# A helical minibinder on the surface of shikimate kinase

The starting design was an 87-residue minibinder that laid its first two helices against a shikimate kinase from Actinomycetota. Every structure and outcome described here is a computed view of the interface, and none was measured at the bench.

Target sequence: MSISTRPVMKVQPSASKSGLVVLVGVMGTGKSTVGFGIAHALHCSFIDLDAQIVKEAKCTVNEIFARGGEAEFRAVETDVLATVLDDACALIAQQTALSVVVATGGGAIISQTNRDRITSAADHVIWLDAHVDELVKRTSSSKTARPLLSNNPQQVLSALSGERAGLYEQVATAKIDTTGKQIDQVIDACLQILRQSEQQ

Starting binder sequence: QKMTDQEFVYFVQDQLYKSIPEFNKNRAENNNPKEPSEKLIKVHEKMYKTMMKLMMNKDDEEIVEKSVKKLKKLFKEFEKLYEEDTQ

A model of the two together, with the target as the first chain:
Amino acid sequence: MSISTRPVMKVQPSASKSGLVVLVGVMGTGKSTVGFGIAHALHCSFIDLDAQIVKEAKCTVNEIFARGGEAEFRAVETDVLATVLDDACALIAQQTALSVVVATGGGAIISQTNRDRITSAADHVIWLDAHVDELVKRTSSSKTARPLLSNNPQQVLSALSGERAGLYEQVATAKIDTTGKQIDQVIDACLQILRQSEQQ
Amino acid sequence: QKMTDQEFVYFVQDQLYKSIPEFNKNRAENNNPKEPSEKLIKVHEKMYKTMMKLMMNKDDEEIVEKSVKKLKKLFKEFEKLYEEDTQ
């Protein structure tokens, strides 16, 4: 059926047509929280890649790391990311959804295959960034074990941020510095980027 | 099989946003589209606020525990209202 058969009271396709929006960035930048807020504002689906990995693996991220280390986690992450992006693109192509928001884990962009898939599929890739000092504060208050942050969170976060900055830059269509910002301010900044893109 | 609290939060996160697009699709396919009830809209908004509070305070065990309890109650109410609105 064509889009013209929908009642006039429905959301107009052009009013919230942001397509596939992917959030990237190091852990502690709030990708899932920001993505959840963006999807709420756009009235669209939100997919958390880590949540999808947990669903498919039937165990937690920490359990995957404990079982087979980073290599096993990255293999599962790659497979799940491919499925998530393909499903989101299909929904948008079929006009079942005007937008889909996907939050990725901090290391999803390590794989060239994943970077290629993200850049090919996404209409927007928003890099959420923050100064390392703030990332340390955000993650060090956690009582939940994080496999990559065990003993030296500042050293680990600084190394990860430095190593990965070039990779985030390769895929990003926009960058938001979250340092010192409230979550609502970050969500609003992302929405402004999405709205400006539609006007252009 | 009993879900962990983390699995439940991920499950609700997924279901909350899938239900709204699906609800709008069902409305569009009917000649006489139904609006979501005021009760369903209110519960949905409470679930959103509760999820945001949980996600923003994930390091505070007391807030997380209270938020998960509240979310479980709200999700049961949401399921009931969603079924009523889509039947």

Much of the binder converged on the target's F36, which was surrounded by Q13, L16 and Y17 from binder helix 1 and by Y48, M51, M52 and M55 from helix 2. Binder Y17 and Y48 also leaned on target H40, which formed a hydrogen bond with binder E45. Farther out, binder Y10 covered target A51 and V54, while binder M52 and M56 reached target I183. Binder K18 and K58 sat near like charges, the target's K55 and R146 respectively.

## The F36 patch and the outlying positions

Y17→R + P33→Y made predicted affinity much lower than that of the start. The tyrosine at binder position 17 had rested on target F36, H40 and C44, whereas the arginine lay along target S45, F46 and I47. In a binder loop, Y33 found target V11 where the proline had no lasting partner. The binder shifted, and either replacement could have pulled it into a poorer fit. The start remained the working design.

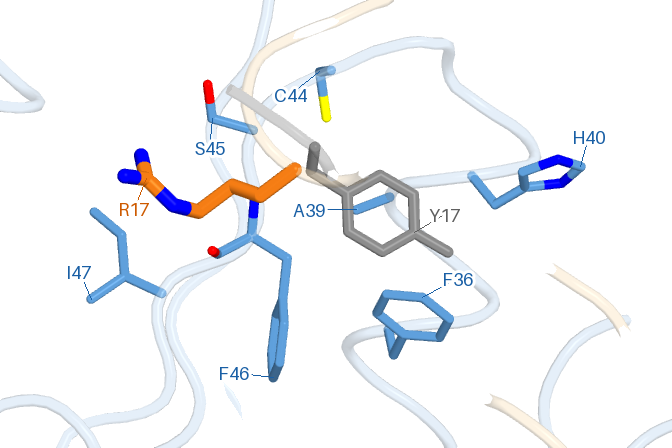
Y17→R near target F36, H40, C44, S45, F46 and I47, with the old side chain in gray, the new one in orange and target residues in blue. The close-ups each come from a single predicted structure, whose polar contacts are dashed; the description keeps to bonds found in a majority of the models.

With E35→L + E61→D, the modelled interface was about as good as before. Neither the loop position 35 nor position 61 in binder helix 3 held on to the target, before or after, which probably explains the indifference even though the binder moved. The pair was not kept.

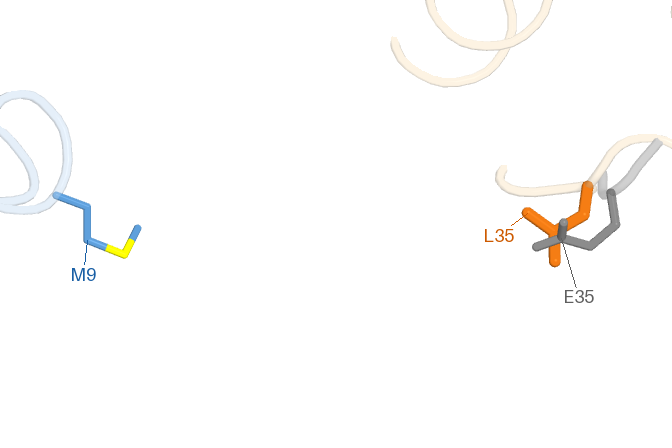
E35→L in the binder, shown with target M9.

Q6→H + Y48→N caused the modelled interface to deteriorate sharply and was discarded. Binder position 6 had no regular partner in either form. Y48 had spread over target F36, G37 and H40, but the small, polar asparagine only grazed F36 and H40. The binder resettled, losing the hydrogen bond from its E45 to target H40, and gains such as a salt bridge from its D14 to target K55 did not compensate. The missing ring was the likelier cause.

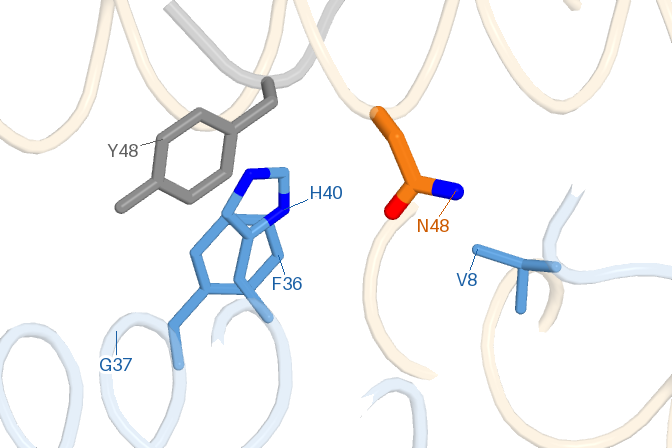
Y48→N beside target V8, F36, G37 and H40.

Predicted affinity was lower for E45→D + Y48→G, which was also dropped. The shorter aspartate no longer hydrogen-bonded to target H40, and glycine offered no side chain to cover target F36 and G37. As the binder shifted, its M52 reached target G37 and its Y17 left target C44. This again suggested a need for bulk at position 48, although the two replacements could not be separated.

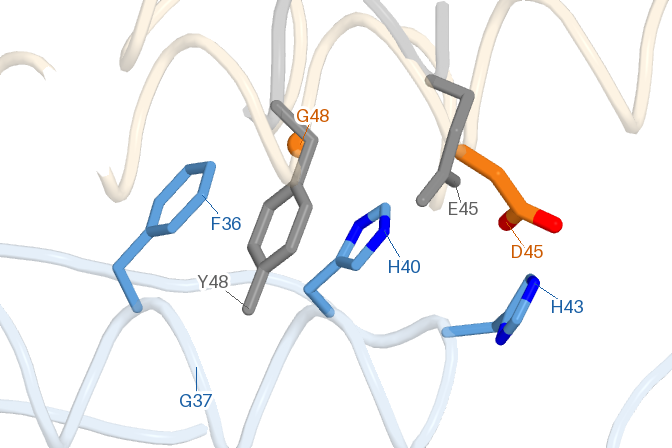
E45→D + Y48→G with target F36, G37, H40 and H43.

The variant Y48→E + E61→I had lower predicted affinity than the working design. Glutamate touched target V8 and H40 but gave up F36 and G37, while binder position 61 still had no stable contact. The binder moved, and its E45 lost the hydrogen bond to target H40. A carboxylate is a poor partner for a phenyl ring, which plausibly accounted for the result. Neither replacement was carried forward.

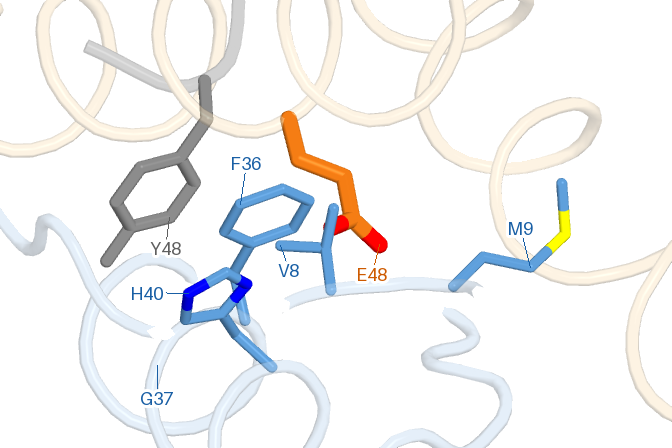
Y48→E among target V8, M9, F36, G37 and H40.

Q13→M + M51→L left predicted affinity essentially unchanged. Methionine lay against target F36 and F46 as the glutamine had, and leucine took over the contact of binder M51 with target F36. Binder Y10 slipped off target V54 as the pose adjusted. Both sites seemed to accept a nonpolar side chain of similar size, but the working design stayed as it was.

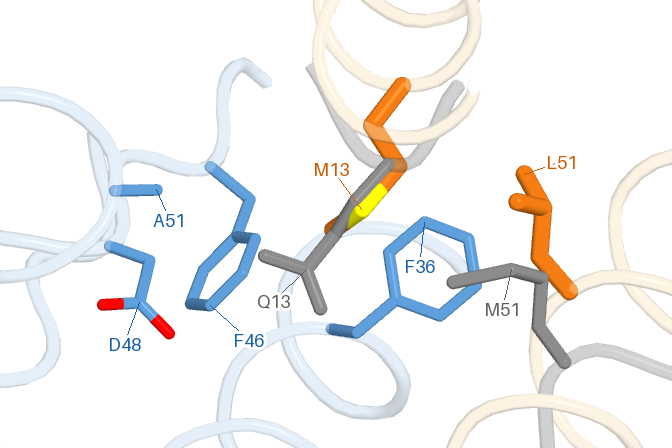
Q13→M + M51→L near target F36, F46, D48 and A51.

On its own, E35→D made no appreciable difference to the modelled interface and was not adopted. The pose shifted, but neither acid engaged the target consistently. Together with the earlier leucine, this suggested that the binder's loop position 35 mattered little.

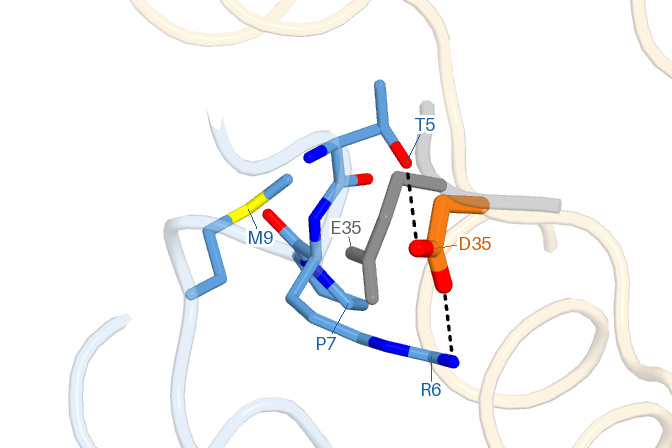
E35→D shown with target T5, R6, P7 and M9.

## Helix 1, the F46 strand and the rim

With Y17→N + P21→V, the modelled interface improved, and this variant became the working design. Asparagine abandoned the tyrosine's contacts with target F36, H40 and C44, settling against S45 and hydrogen-bonding to the backbone of F46. A short amide is well suited to pairing with an exposed strand backbone. Binder P21 had only brushed target S45, whereas valine met target L91, and removing a proline may also have regularized helix 1. In the new pose, binder D14 formed a salt bridge with target K55, and binder K25 rested on target T96.

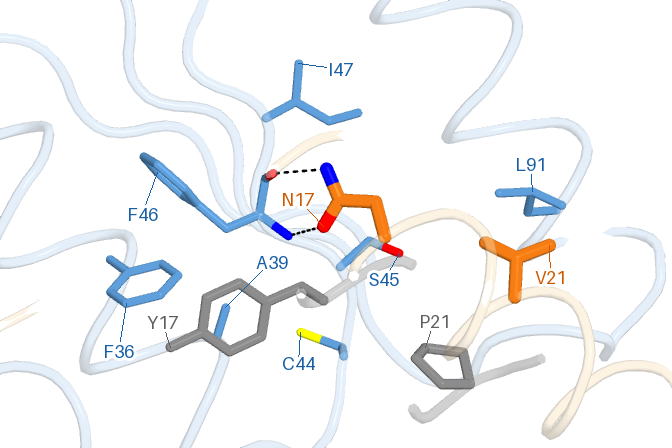
Y17→N + P21→V with target F36, C44, S45, F46 and L91.

Predicted affinity held level with the new working design after M56→V. The methionine had reached target I183, while the shorter valine only skimmed I183 and T33; elsewhere, binder L40 picked up target M9. Close packing at this end of helix 2 appeared dispensable, but methionine was retained.

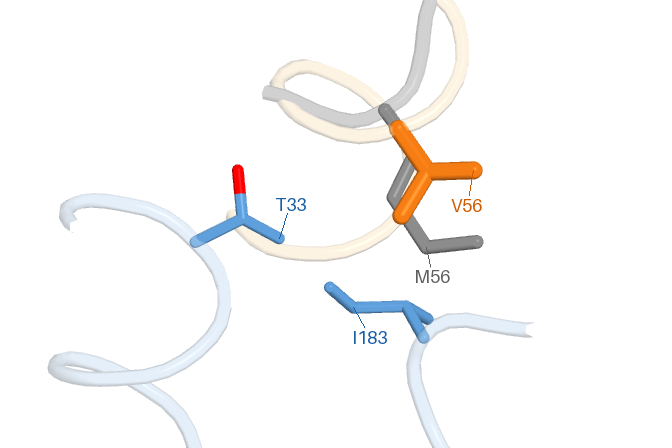
M56→V next to target T33 and I183.

I20→V + E45→T neither improved nor worsened the modelled interface to any real extent. Valine preserved the isoleucine's contact with target C44 and added V8. Binder E45 had lain against target P7 and H40, with hydrogen bonds to H40 and the V8 backbone, and threonine made only glancing contact with target T5 and P7. Either those bonds were worth little, or gains such as a hydrogen bond from binder N24 to the backbone of target H43 offset them. The pair was set aside.

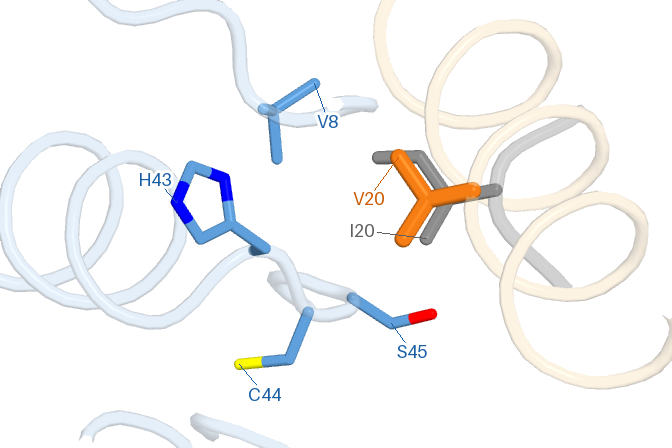
I20→V near target V8, H43, C44 and S45.

D14→W + D59→E lowered predicted affinity and was rejected. Tryptophan could lie against target K55 but could not reproduce the aspartate's salt bridge. Binder D59 had touched target S142 and hydrogen-bonded to the K143 backbone; glutamate moved to target S141, and a salt bridge between binder E61 and target K143 disappeared. Some like-charge encounters were relieved, but the polar losses at one or both sites apparently weighed more.

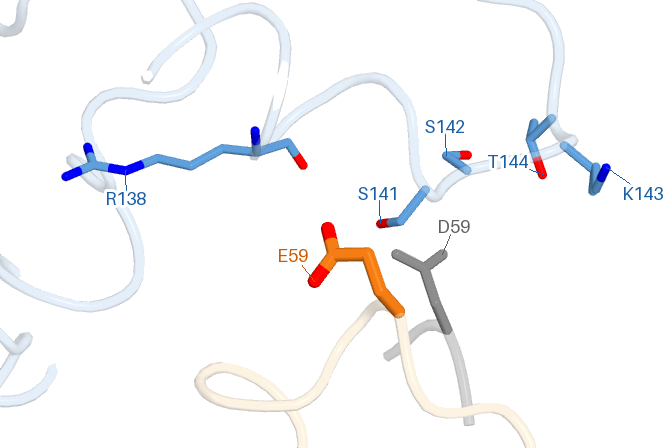
D59→E alongside target R138, S141, S142, K143 and T144.

The modelled interface deteriorated with Y10→F + E45→D, so the working design stood. Phenylalanine covered target A51 and V54 just as tyrosine had. Aspartate kept target P7 but lost the hydrogen bonds to V8 and H40, while binder I20 came away from target C44 and binder M52 from target T33. Threonine had shed the same hydrogen bonds without a net penalty, so their loss alone was a weak explanation. The looser packing, a misplaced carboxylate or the missing hydroxyl might each have contributed.

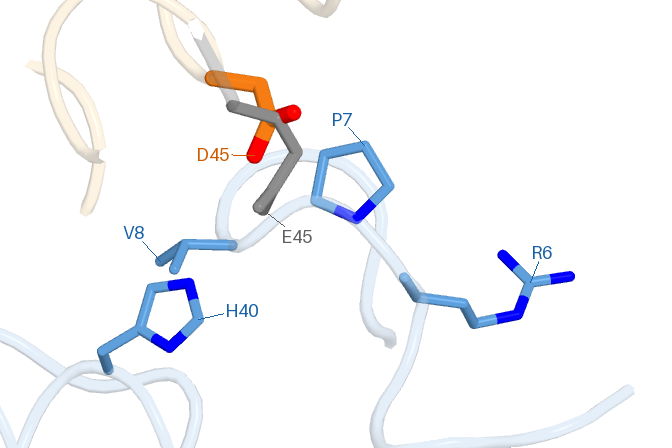
E45→D with target R6, P7, V8 and H40.

The reversal N17→Y gave lower predicted affinity. Tyrosine still touched target S45 but made no hydrogen bond to the F46 backbone. Binder Q13 and L16 regained target F36, yet binder D14, I20 and V21 lost their respective partners, target K55, C44 and L91. This single replacement showed that asparagine itself mattered in this background, probably by seating helix 1 along the strand. N17 stayed.

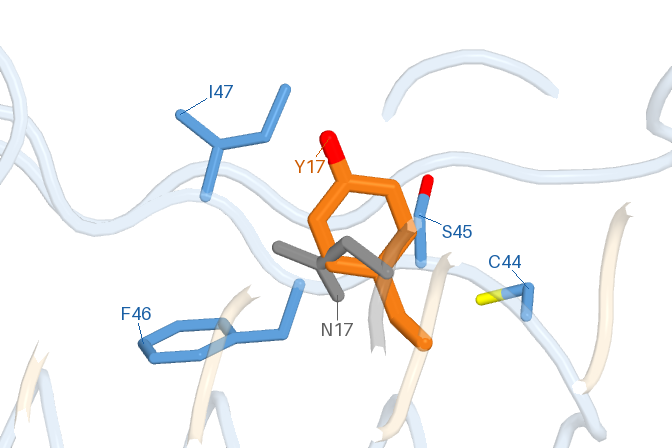
N17→Y beside target C44, S45, F46 and I47.

For L16→M + V21→I, predicted affinity was higher, and both replacements entered the working design. Binder position 16 had no persistent target contact as either leucine or methionine. Isoleucine sat on target L91 as valine had, and binder L40 gained target M9. The extra carbon may have filled the space against L91 more snugly, but the contacts did not establish which replacement helped.

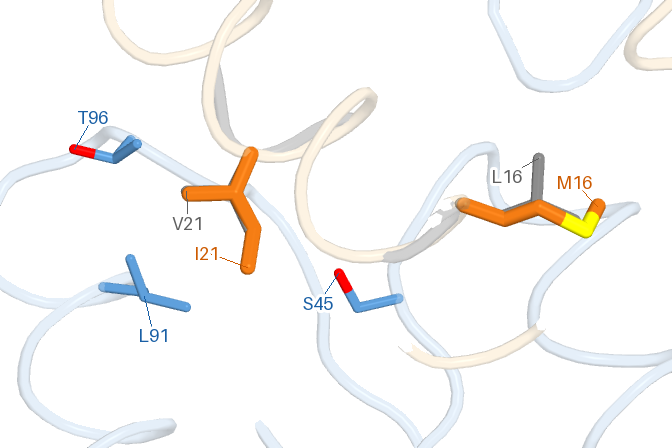
L16→M + V21→I shown with target S45, L91 and T96.

## The central patch and the target's N-terminal segment

R27→Y + Y48→F produced a modelled interface of much the same quality and was not taken up. Binder R27 had touched target V11 and hydrogen-bonded to the M9 backbone, and tyrosine did neither. Phenylalanine at 48 kept target F36 and H40 and added G37, although binder E45 lost contacts with target P7, V8 and H40. Set beside the asparagine, glycine and glutamate variants, this suggested that the ring of Y48 mattered more than its hydroxyl.

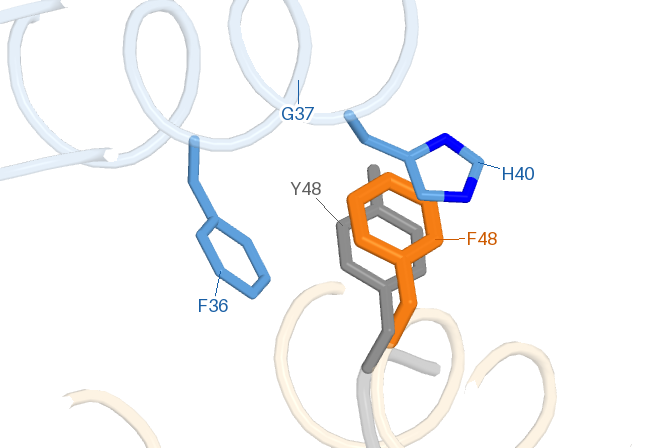
Y48→F against target F36, G37 and H40.

After Q13→Y + M56→Q, predicted affinity was far lower, and the variant was abandoned. Binder position 13 switched from target F46 to F36, position 56 switched from target I183 to T33, and binder R27 left target V11. Because valine at 56 had loosened the I183 contact harmlessly, and flexible methionine had been tolerated at 13, a rigid ring crowding the central patch was a reasonable suspect. A cost from the polar glutamine could not be excluded.

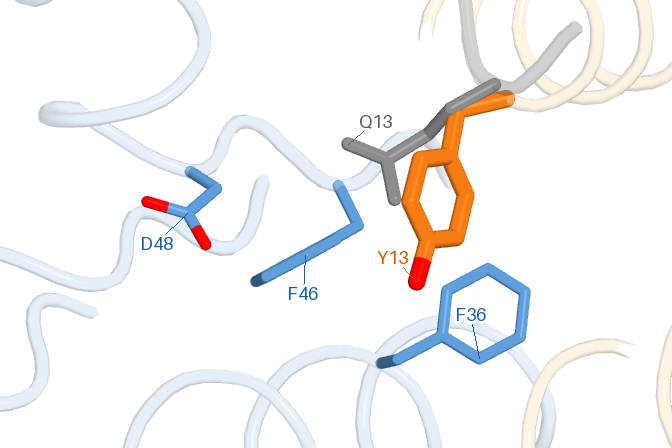
Q13→Y near target F36, F46 and D48.

H44→E improved the modelled interface and was carried into the working design. The binder's histidine had lain against target V8 and M9, whereas glutamate had no settled partner. Binder F23 and R27 also released target M9, binder N24 gained a hydrogen bond to the backbone of target T96, and binder K18 no longer sat close to target K55. The benefit was presumably indirect: letting go of the target's N-terminal segment may have allowed helix 1 to settle better.

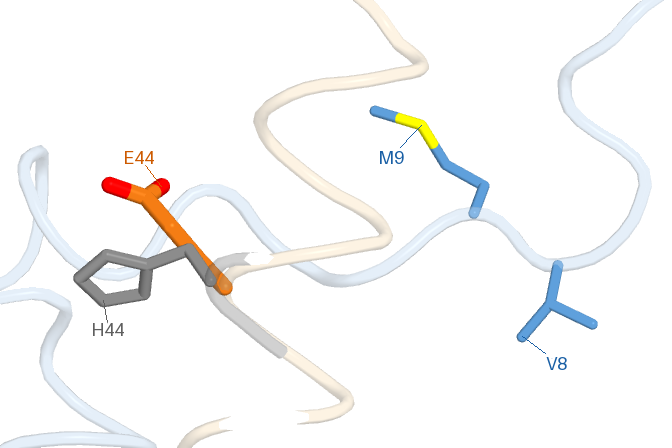
H44→E in the binder, with target V8 and M9.

## The interface as a whole

That variant was the best design overall, differing from the start by L16→M + Y17→N + P21→I + H44→E. Its predicted affinity was much higher than the starting design's, and its interface was modelled with confidence.

Final binder sequence: QKMTDQEFVYFVQDQMNKSIIEFNKNRAENNNPKEPSEKLIKVEEKMYKTMMKLMMNKDDEEIVEKSVKKLKKLFKEFEKLYEEDTQ

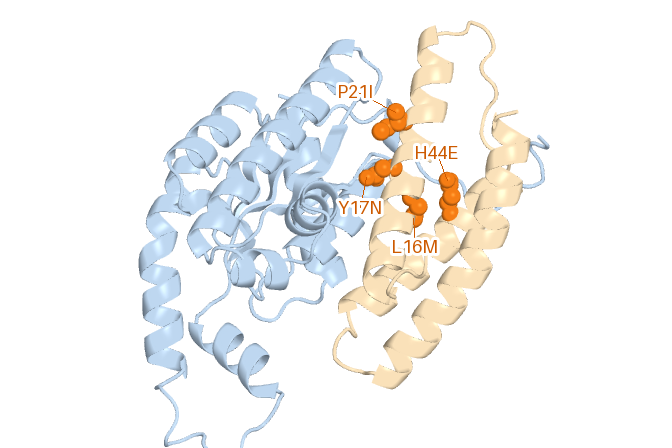
The whole final complex, with the target in pale blue, the binder in pale orange and side chains that differ from the start as orange spheres.

On binder helix 2, the predictions favored an aromatic ring at position 48, tyrosine or phenylalanine, over target F36, G37 and H40. Nonpolar side chains at binder positions 51, 52, 55 and 56 continued the cover across target F36, T33, S32 and I183, although 52 and 55 were never varied. Glutamate was preferred to histidine at binder position 44, and holding the target's N-terminal segment appeared unnecessary.

On helix 1, they favored asparagine at 17, bonded to the backbone of target F46, and a branched hydrophobic residue at 21 against target L91. Around these, binder D14 paired with target K55, binder Y10 covered target A51 and V54, and binder N24 and K25 met target T96.

The clearest things to avoid were a return to tyrosine at binder position 17 and a small or charged residue at 48. Arginine at 17, tyrosine at 13, tryptophan at 14 and aspartate at 45 also accompanied lower predicted affinity, though each was seen only alongside another replacement.